The target is Bro25, a protein from an ascovirus; the sequence used here may cover just one domain. Its binding site is formed mostly by helices, together with neighbouring loops.

Target sequence: MDTVFKRYHFENMQDSDGEHFDFECTALRTTNGDVYLKLRDFSVLLGFDNITKAHSCIPKNCKISWWRLKKKLDTEFDCGISSKKAPTASTLFVDDIGLITLTMFLQERRGCKYANFICRHAIPSIRFDRVPGVSISYSDEVLRDGYVYVSTNNEYSRNNIYLIDVSFDPDHSLSTLNKAHAYDELHCVKSYNVGDYCVEAGSLLSEVLKSYRIKGDFYKLGKKEMKLISDTLCNIENMNVIKTDDEGDS

The starting design is a helical minibinder of 63 residues: MKRKIKRKFILKFFMLVMLYELLGGDKEIYRAIENILKIFKEEFNNDKIYKRLKKVLEELKKS

Every structure and outcome here reflects a computer model's view of the interface, not a laboratory measurement. All mutations are in the binder, and each mutant is made from and compared with the template, the best design so far.

## Mutant 1

In what direction, if any, would Leu11→Glu + Leu22→Ala + Arg52→Asp move binding? In the binder's first helix, Leu11 touches target Glu200, Ala201 and Leu204, and Leu22 touches target Tyr212 and Leu228. Arg52, in the third helix, meets target Met239 and Ile242.

Sharply downward, the prediction says, and the binder cannot be placed reliably. Losing hydrophobic packing is a plausible cause, but the three mutations cannot be judged separately.

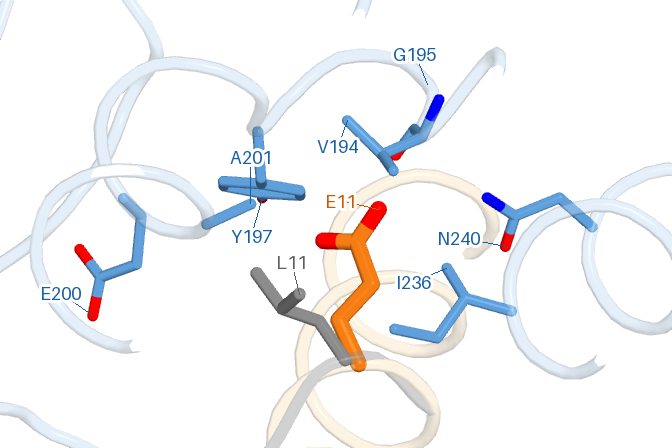
Leu11→Glu overlaid on the template's pose, with the old side chain gray, the new one orange, and target residues, including Glu200 and Ala201, blue. These views use one predicted model apiece and draw its polar contacts as dashes; some don't hold up in repeat predictions, and the text doesn't count them.

## Mutant 2

What's the binding verdict on Leu11→Glu alone, replacing the leucine that rests against target Glu200, Ala201 and Leu204?

Unfavorable: predicted binding is much weaker, with no dependable bound arrangement. Glutamate probably puts a charge where nonpolar packing is needed, and target Glu200 may repel it.

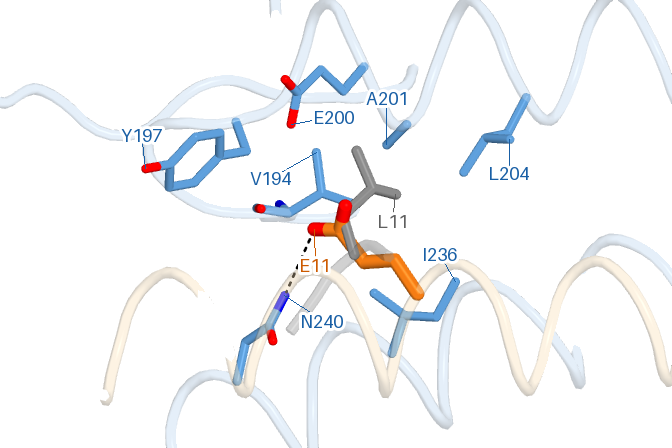
Leu11→Glu beside target Glu200, Ala201 and Leu204.

## Mutant 3

Consider Lys4→Arg + Arg7→Phe + Arg52→Lys. Early in the first helix, Lys4 touches target Tyr197, while Arg7 forms a salt bridge with target Asp196 and a hydrogen bond to the backbone of target Asn240. Arg52 meets target Met239 and Ile242. Is it true that mutant and template bind about equally?

False; the mutant is predicted to bind worse. Arg4 touches target Leu143 and Tyr197, Phe7 lies against target Tyr197, Ile236 and Asn240, and Lys52 keeps the same partners. The binder shifts, and its Lys6, Asp47 and Ile49 lose contacts with target Thr244. Phenylalanine cannot replace Arg7's polar bonds, a likely but unisolated cause.

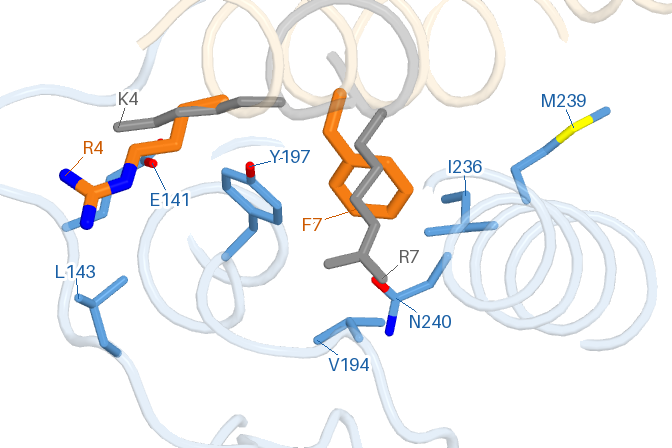
Lys4→Arg + Arg7→Phe with target Leu143, Tyr197, Ile236 and Asn240.

## Mutant 4

Would you expect Leu11→Ser + Phe14→Leu + Lys38→Arg to destabilise the complex? Leu11 sits against target Glu200, Ala201 and Leu204, and Phe14, a turn along, against target Asn235, Ile236 and Met239. Lys38, in the second helix, pairs with target Glu108.

Yes, the complex is likely destabilised severely, and no clear binding mode emerges. Shrinking two neighbouring hydrophobic side chains may leave the interface underfilled, though Arg38 could also contribute.

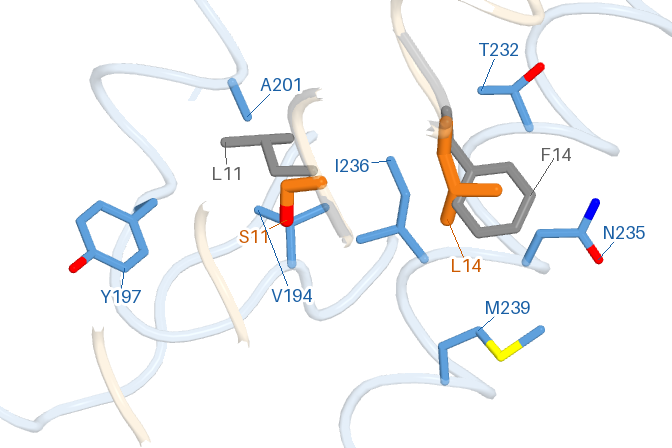
Leu11→Ser + Phe14→Leu on the template's pose, near target Ala201, Ile236 and Met239.

## Mutant 5

Is Lys8→Arg + Leu11→Val + Leu53→Arg something you'd regret ordering, binding-wise? Lys8 leans on target Tyr197, Leu11 on target Glu200, Ala201 and Leu204, and third-helix Leu53 on target Met239.

Probably; computed binding gets far worse, and the placement is too uncertain to show contacts. Valine is shorter than leucine and less suited to helices, while Arg53 brings charge to a nonpolar contact. Either could be responsible.

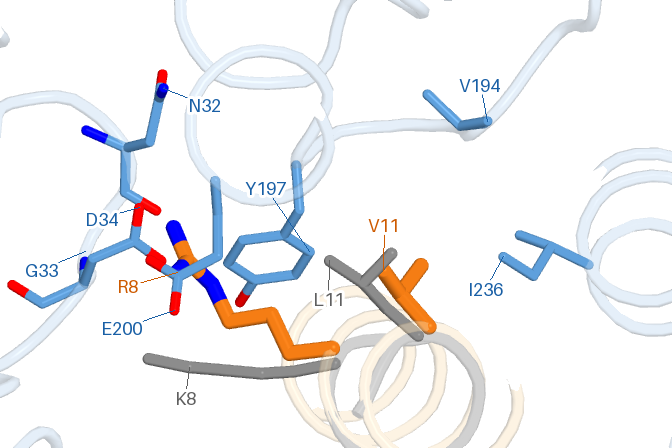
Lys8→Arg + Leu11→Val on the template's pose, near target Tyr197, Glu200 and Ile236.

## Mutant 6

Which way, if any, would Leu22→Lys move binding? This leucine, late in the first helix, lies against target Tyr212 and Leu228.

Steeply downward in the prediction, which finds no convincing bound position. This aromatic and aliphatic patch presumably suits a branched hydrocarbon better than a flexible chain whose charged tip needs water.

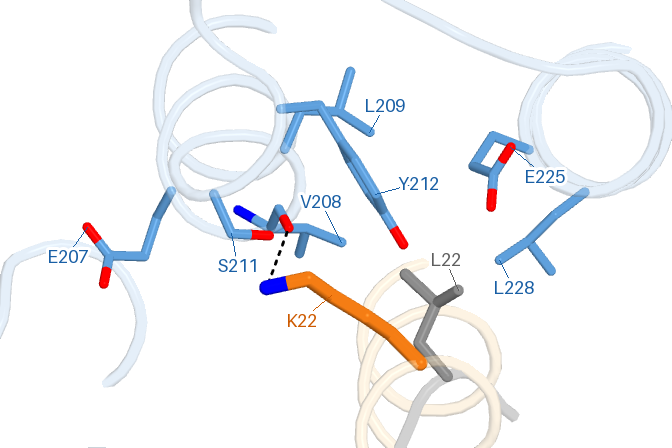
Leu22→Lys among target Val208, Tyr212, Glu225 and Leu228.

## Mutant 7

What's the verdict on Met18→Ser? From the first helix, Met18 reaches target Leu205, Val208, Leu228, Ile229 and Thr232.

Unfavorable: modelled binding is far weaker, and the binder's position is unresolved. Small, polar serine probably leaves this largely hydrophobic pocket empty.

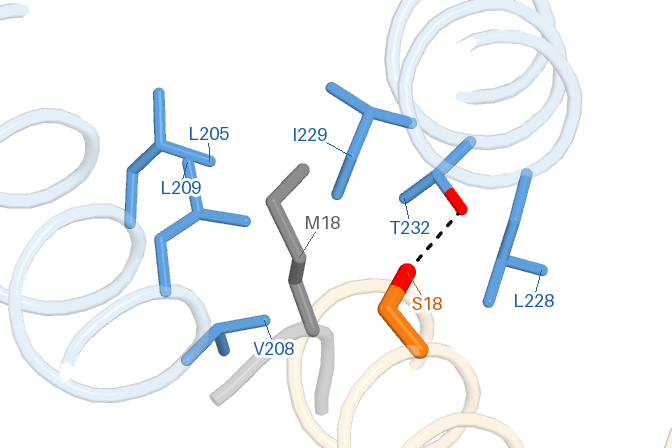
Met18→Ser with target Leu205, Val208, Leu228, Ile229 and Thr232.

## Mutant 8

Take Arg3→Lys + Leu11→Ile + Phe14→Leu. Arg3 forms a salt bridge with target Glu247, Leu11 touches target Glu200, Ala201 and Leu204, and Phe14 covers target Asn235, Ile236 and Met239. Mutant and template bind about equally: true or false?

False; the mutant is expected to bind far worse, and it has no trustworthy docked structure. Each mutation preserves charge or hydrophobicity, which suggests that shape matters too, although no single position can be blamed.

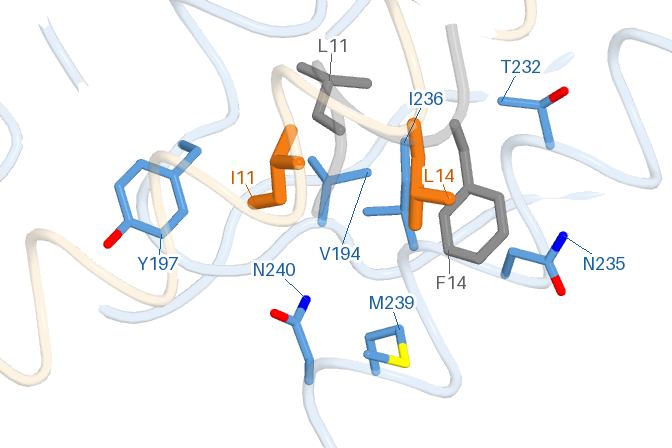
Leu11→Ile + Phe14→Leu near target Tyr197, Asn235, Ile236 and Met239.

## Mutant 9

Would you expect Lys4→Arg by itself to destabilise the complex? The lysine rests on target Tyr197.

No, the complex is predicted to be stabilised. Arg4 touches target Leu143 and makes a salt bridge with target Asp196, probably helped by its longer reach and broad charged tip. This also suggests that the loss in mutant 3 involves the accompanying mutations. This mutant becomes the template.

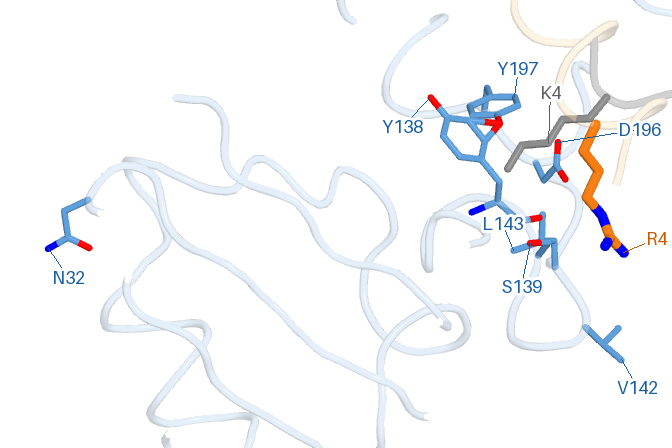
Lys4→Arg beside target Leu143, Asp196 and Tyr197.

## Mutant 10

Would you regret ordering Lys8→Met + Met15→Val + Arg52→Lys? In the template, Lys8 touches target Tyr197, Met15 in the middle of the first helix touches target Ala201, Leu204 and Leu205, and Arg52 touches target Met239 and Ile242.

No, predicted binding improves, and all three mutations enter the template. Met8 and Lys52 keep their predecessors' partners, while Val15 retains only target Leu204. The binder shifts, adding hydrogen bonds between its Arg4 and target Tyr197, through backbone, and between its Asp47 and target Thr244. These bonds, or methionine's fit against an aromatic ring, may explain the gain, but no mutation earns sole credit.

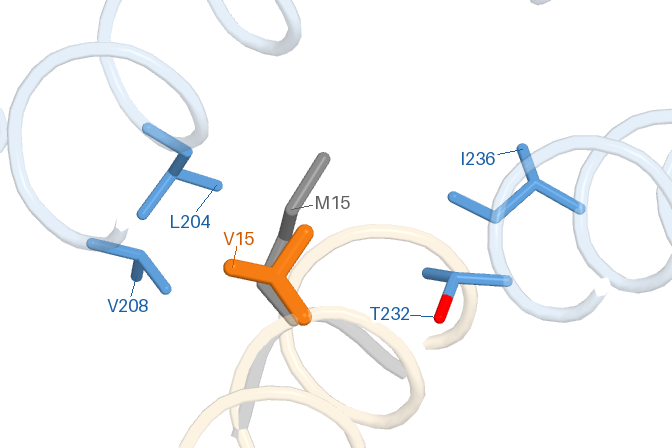
Met15→Val near target Leu204 and Val208, with the previous binder laid onto the new pose.

## Mutant 11

In what direction, if any, would Arg7→Met move binding? Arg7 pairs with target Asp196, touches target Tyr197 and Asn240, and hydrogen-bonds to the latter's backbone.

Far downward, by prediction. Met7 touches target Tyr197, Asn240 and Lys243 but makes neither polar bond. Binder Arg3 and Lys6 gain contacts with target Lys243, yet Lys6 loses its bonds to target Thr244 and Glu247, and binder Arg4 its hydrogen bond to target Tyr197. As with phenylalanine here, packing apparently cannot replace arginine's polar interactions.

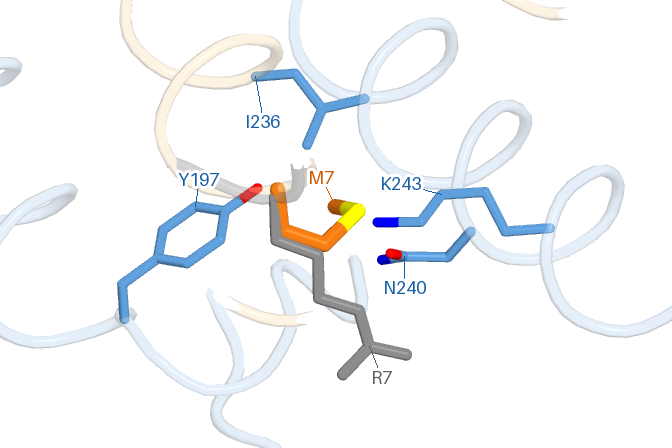
Arg7→Met with target Tyr197, Asn240 and Lys243, the template laid onto the mutant's pose.

## Mutant 12

What's the binding verdict on Arg3→Asn + Ile10→Ser + Leu11→Asn? Arg3 pairs with target Glu247 but sits near the like charge of target Lys243. Ile10 touches target Ile236 and Met239, and Leu11 target Glu200, Ala201 and Leu204.

Unfavorable: computed binding is much weaker, with no reliable geometry to inspect. Two adjacent hydrophobic residues turn polar and a salt-bridging charge disappears, which together probably loosen the first helix's hold.

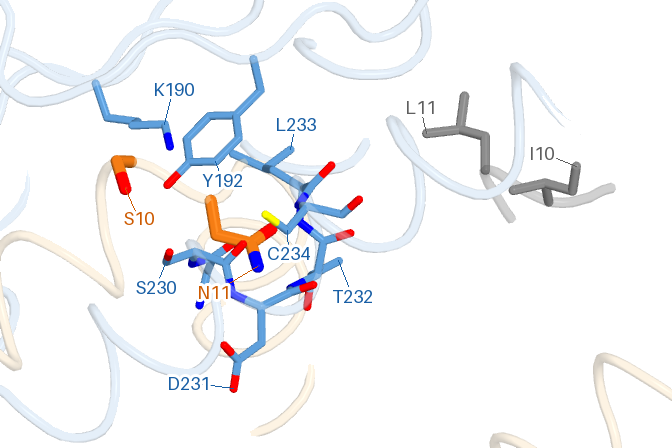
Ile10→Ser + Leu11→Asn on the template's pose, with target Ile229, Thr232 and Leu233.

## Mutant 13

Phe40→His changes a second-helix residue that has no consistent contact with the target. True or false: mutant and template bind about equally?

False; the mutant is predicted to bind far worse. His40 makes no lasting contact either, but the binder moves and its Asp47 loses the hydrogen bond to target Thr244. The contacts hardly explain so large a loss; perhaps Phe40 supports the binder's own fold.

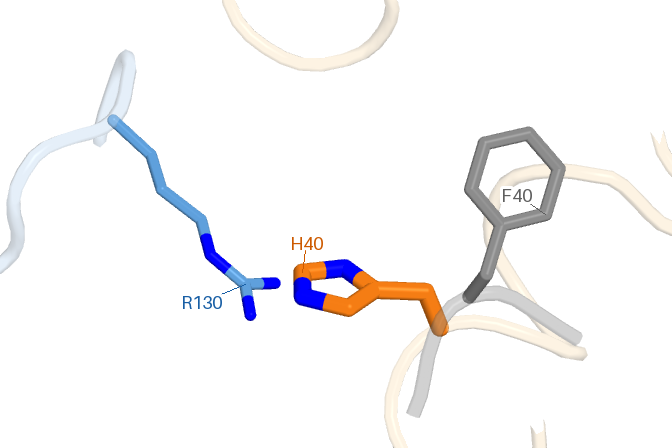
Phe40→His with target Arg130, the template laid onto the mutant's pose.

## Mutant 14

Would you expect Leu11→Ile + Phe14→Trp + Ile39→Thr to destabilise the complex? Leu11 meets target Glu200, Ala201 and Leu204, and Phe14 meets target Asn235, Ile236 and Met239. Second-helix Ile39 has no persistent target partner in this template.

Yes, the modelled complex is destabilised. Trp14 keeps the same partners, Thr39 finds none, and Ile11 trades target Glu200 and Leu204 for Ile236. As the binder shifts, some contacts form and others break, including its Arg7 hydrogen bond to target Asn240. Isoleucine branches nearer the backbone than leucine and may fit less well, though its effect is not isolated.

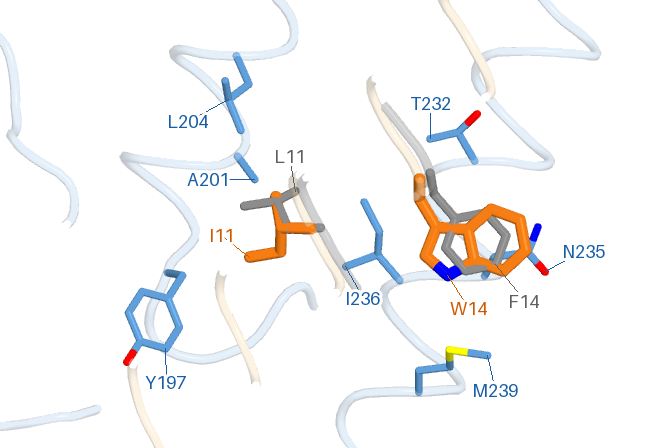
Leu11→Ile + Phe14→Trp among target Ala201, Leu204, Ile236 and Met239.

## Mutant 15

Is Phe14→Trp + Val15→Met + Met18→Leu an order you'd regret? Phe14 covers target Asn235, Ile236 and Met239, Val15 touches target Leu204, and Met18 reaches target Leu205, Val208, Leu228, Ile229 and Thr232.

No, it improves predicted binding and becomes the template. Trp14 holds the same partners, while Leu18 gives up only target Leu205, which the restored Met15 picks up. The binder shifts, its Leu22 leaving target Leu228 and its Asp47 losing the hydrogen bond to target Thr244. The three side chains may fill the hydrophobic surface better as a set; their separate contributions are unknown.

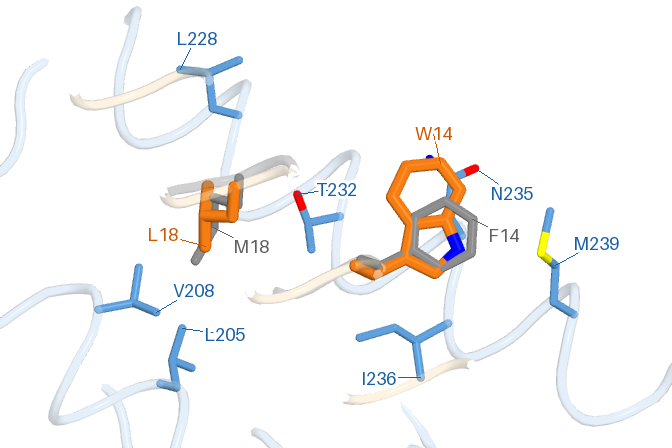
Phe14→Trp + Met18→Leu with target Val208, Leu228, Ile236 and Met239, the previous binder laid onto the new pose.

## Mutant 16

Which way, if any, would Phe9→Ile move binding? Phe9 lies in the first helix but has no regular target contact.

Downward, according to the prediction. Ile9 also lacks a stable partner, but the binder shifts and its Arg3 stops packing against target Glu247. The contacts offer little explanation, and the effect may pass through the binder's own structure.

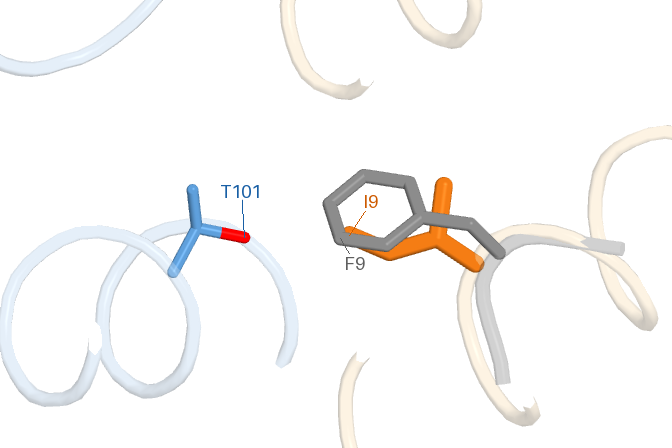
Phe9→Ile with target Thr101, the template laid onto the mutant's pose.

## The final design

The best design is mutant 15, predicted to bind far better than the start, with a confidently modelled interface. It carries Lys4→Arg + Lys8→Met + Phe14→Trp + Met18→Leu + Arg52→Lys.

Final sequence: MKRRIKRMFILKFWMLVLLYELLGGDKEIYRAIENILKIFKEEFNNDKIYKKLKKVLEELKKS

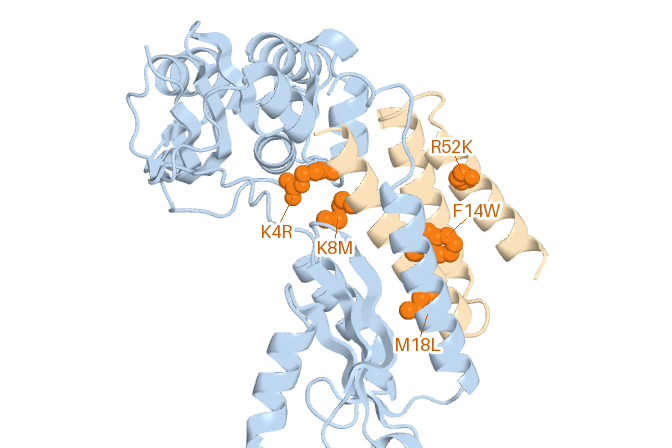
The final complex, with the target pale blue, the binder pale orange, and side chains that differ from the start as orange spheres.

The predictions favor a hydrophobic stripe along the binder's first helix. They favor leucine at 11 against target Ala201 and Leu204, a large aromatic at 14 against target Ile236 and Met239, leucine or methionine at 18 against target Val208, Leu228 and Ile229, and leucine at 22 against target Tyr212. Methionines at 8 and 15 and lysine at 52 accompany this stripe, though the evidence for them, as for position 14, comes only from combined mutations. Near the start of the helix, the predictions favor arginines at 4 and 7, both pairing with target Asp196.

They disfavor charged or small polar residues in the stripe and nonpolar replacements for Arg7. Every mutant lacking Leu11 fares worse, even with valine or isoleucine there, although only glutamate is tested alone. They also favor keeping binder Phe9 and Phe40, which seem to matter without steadily touching the target.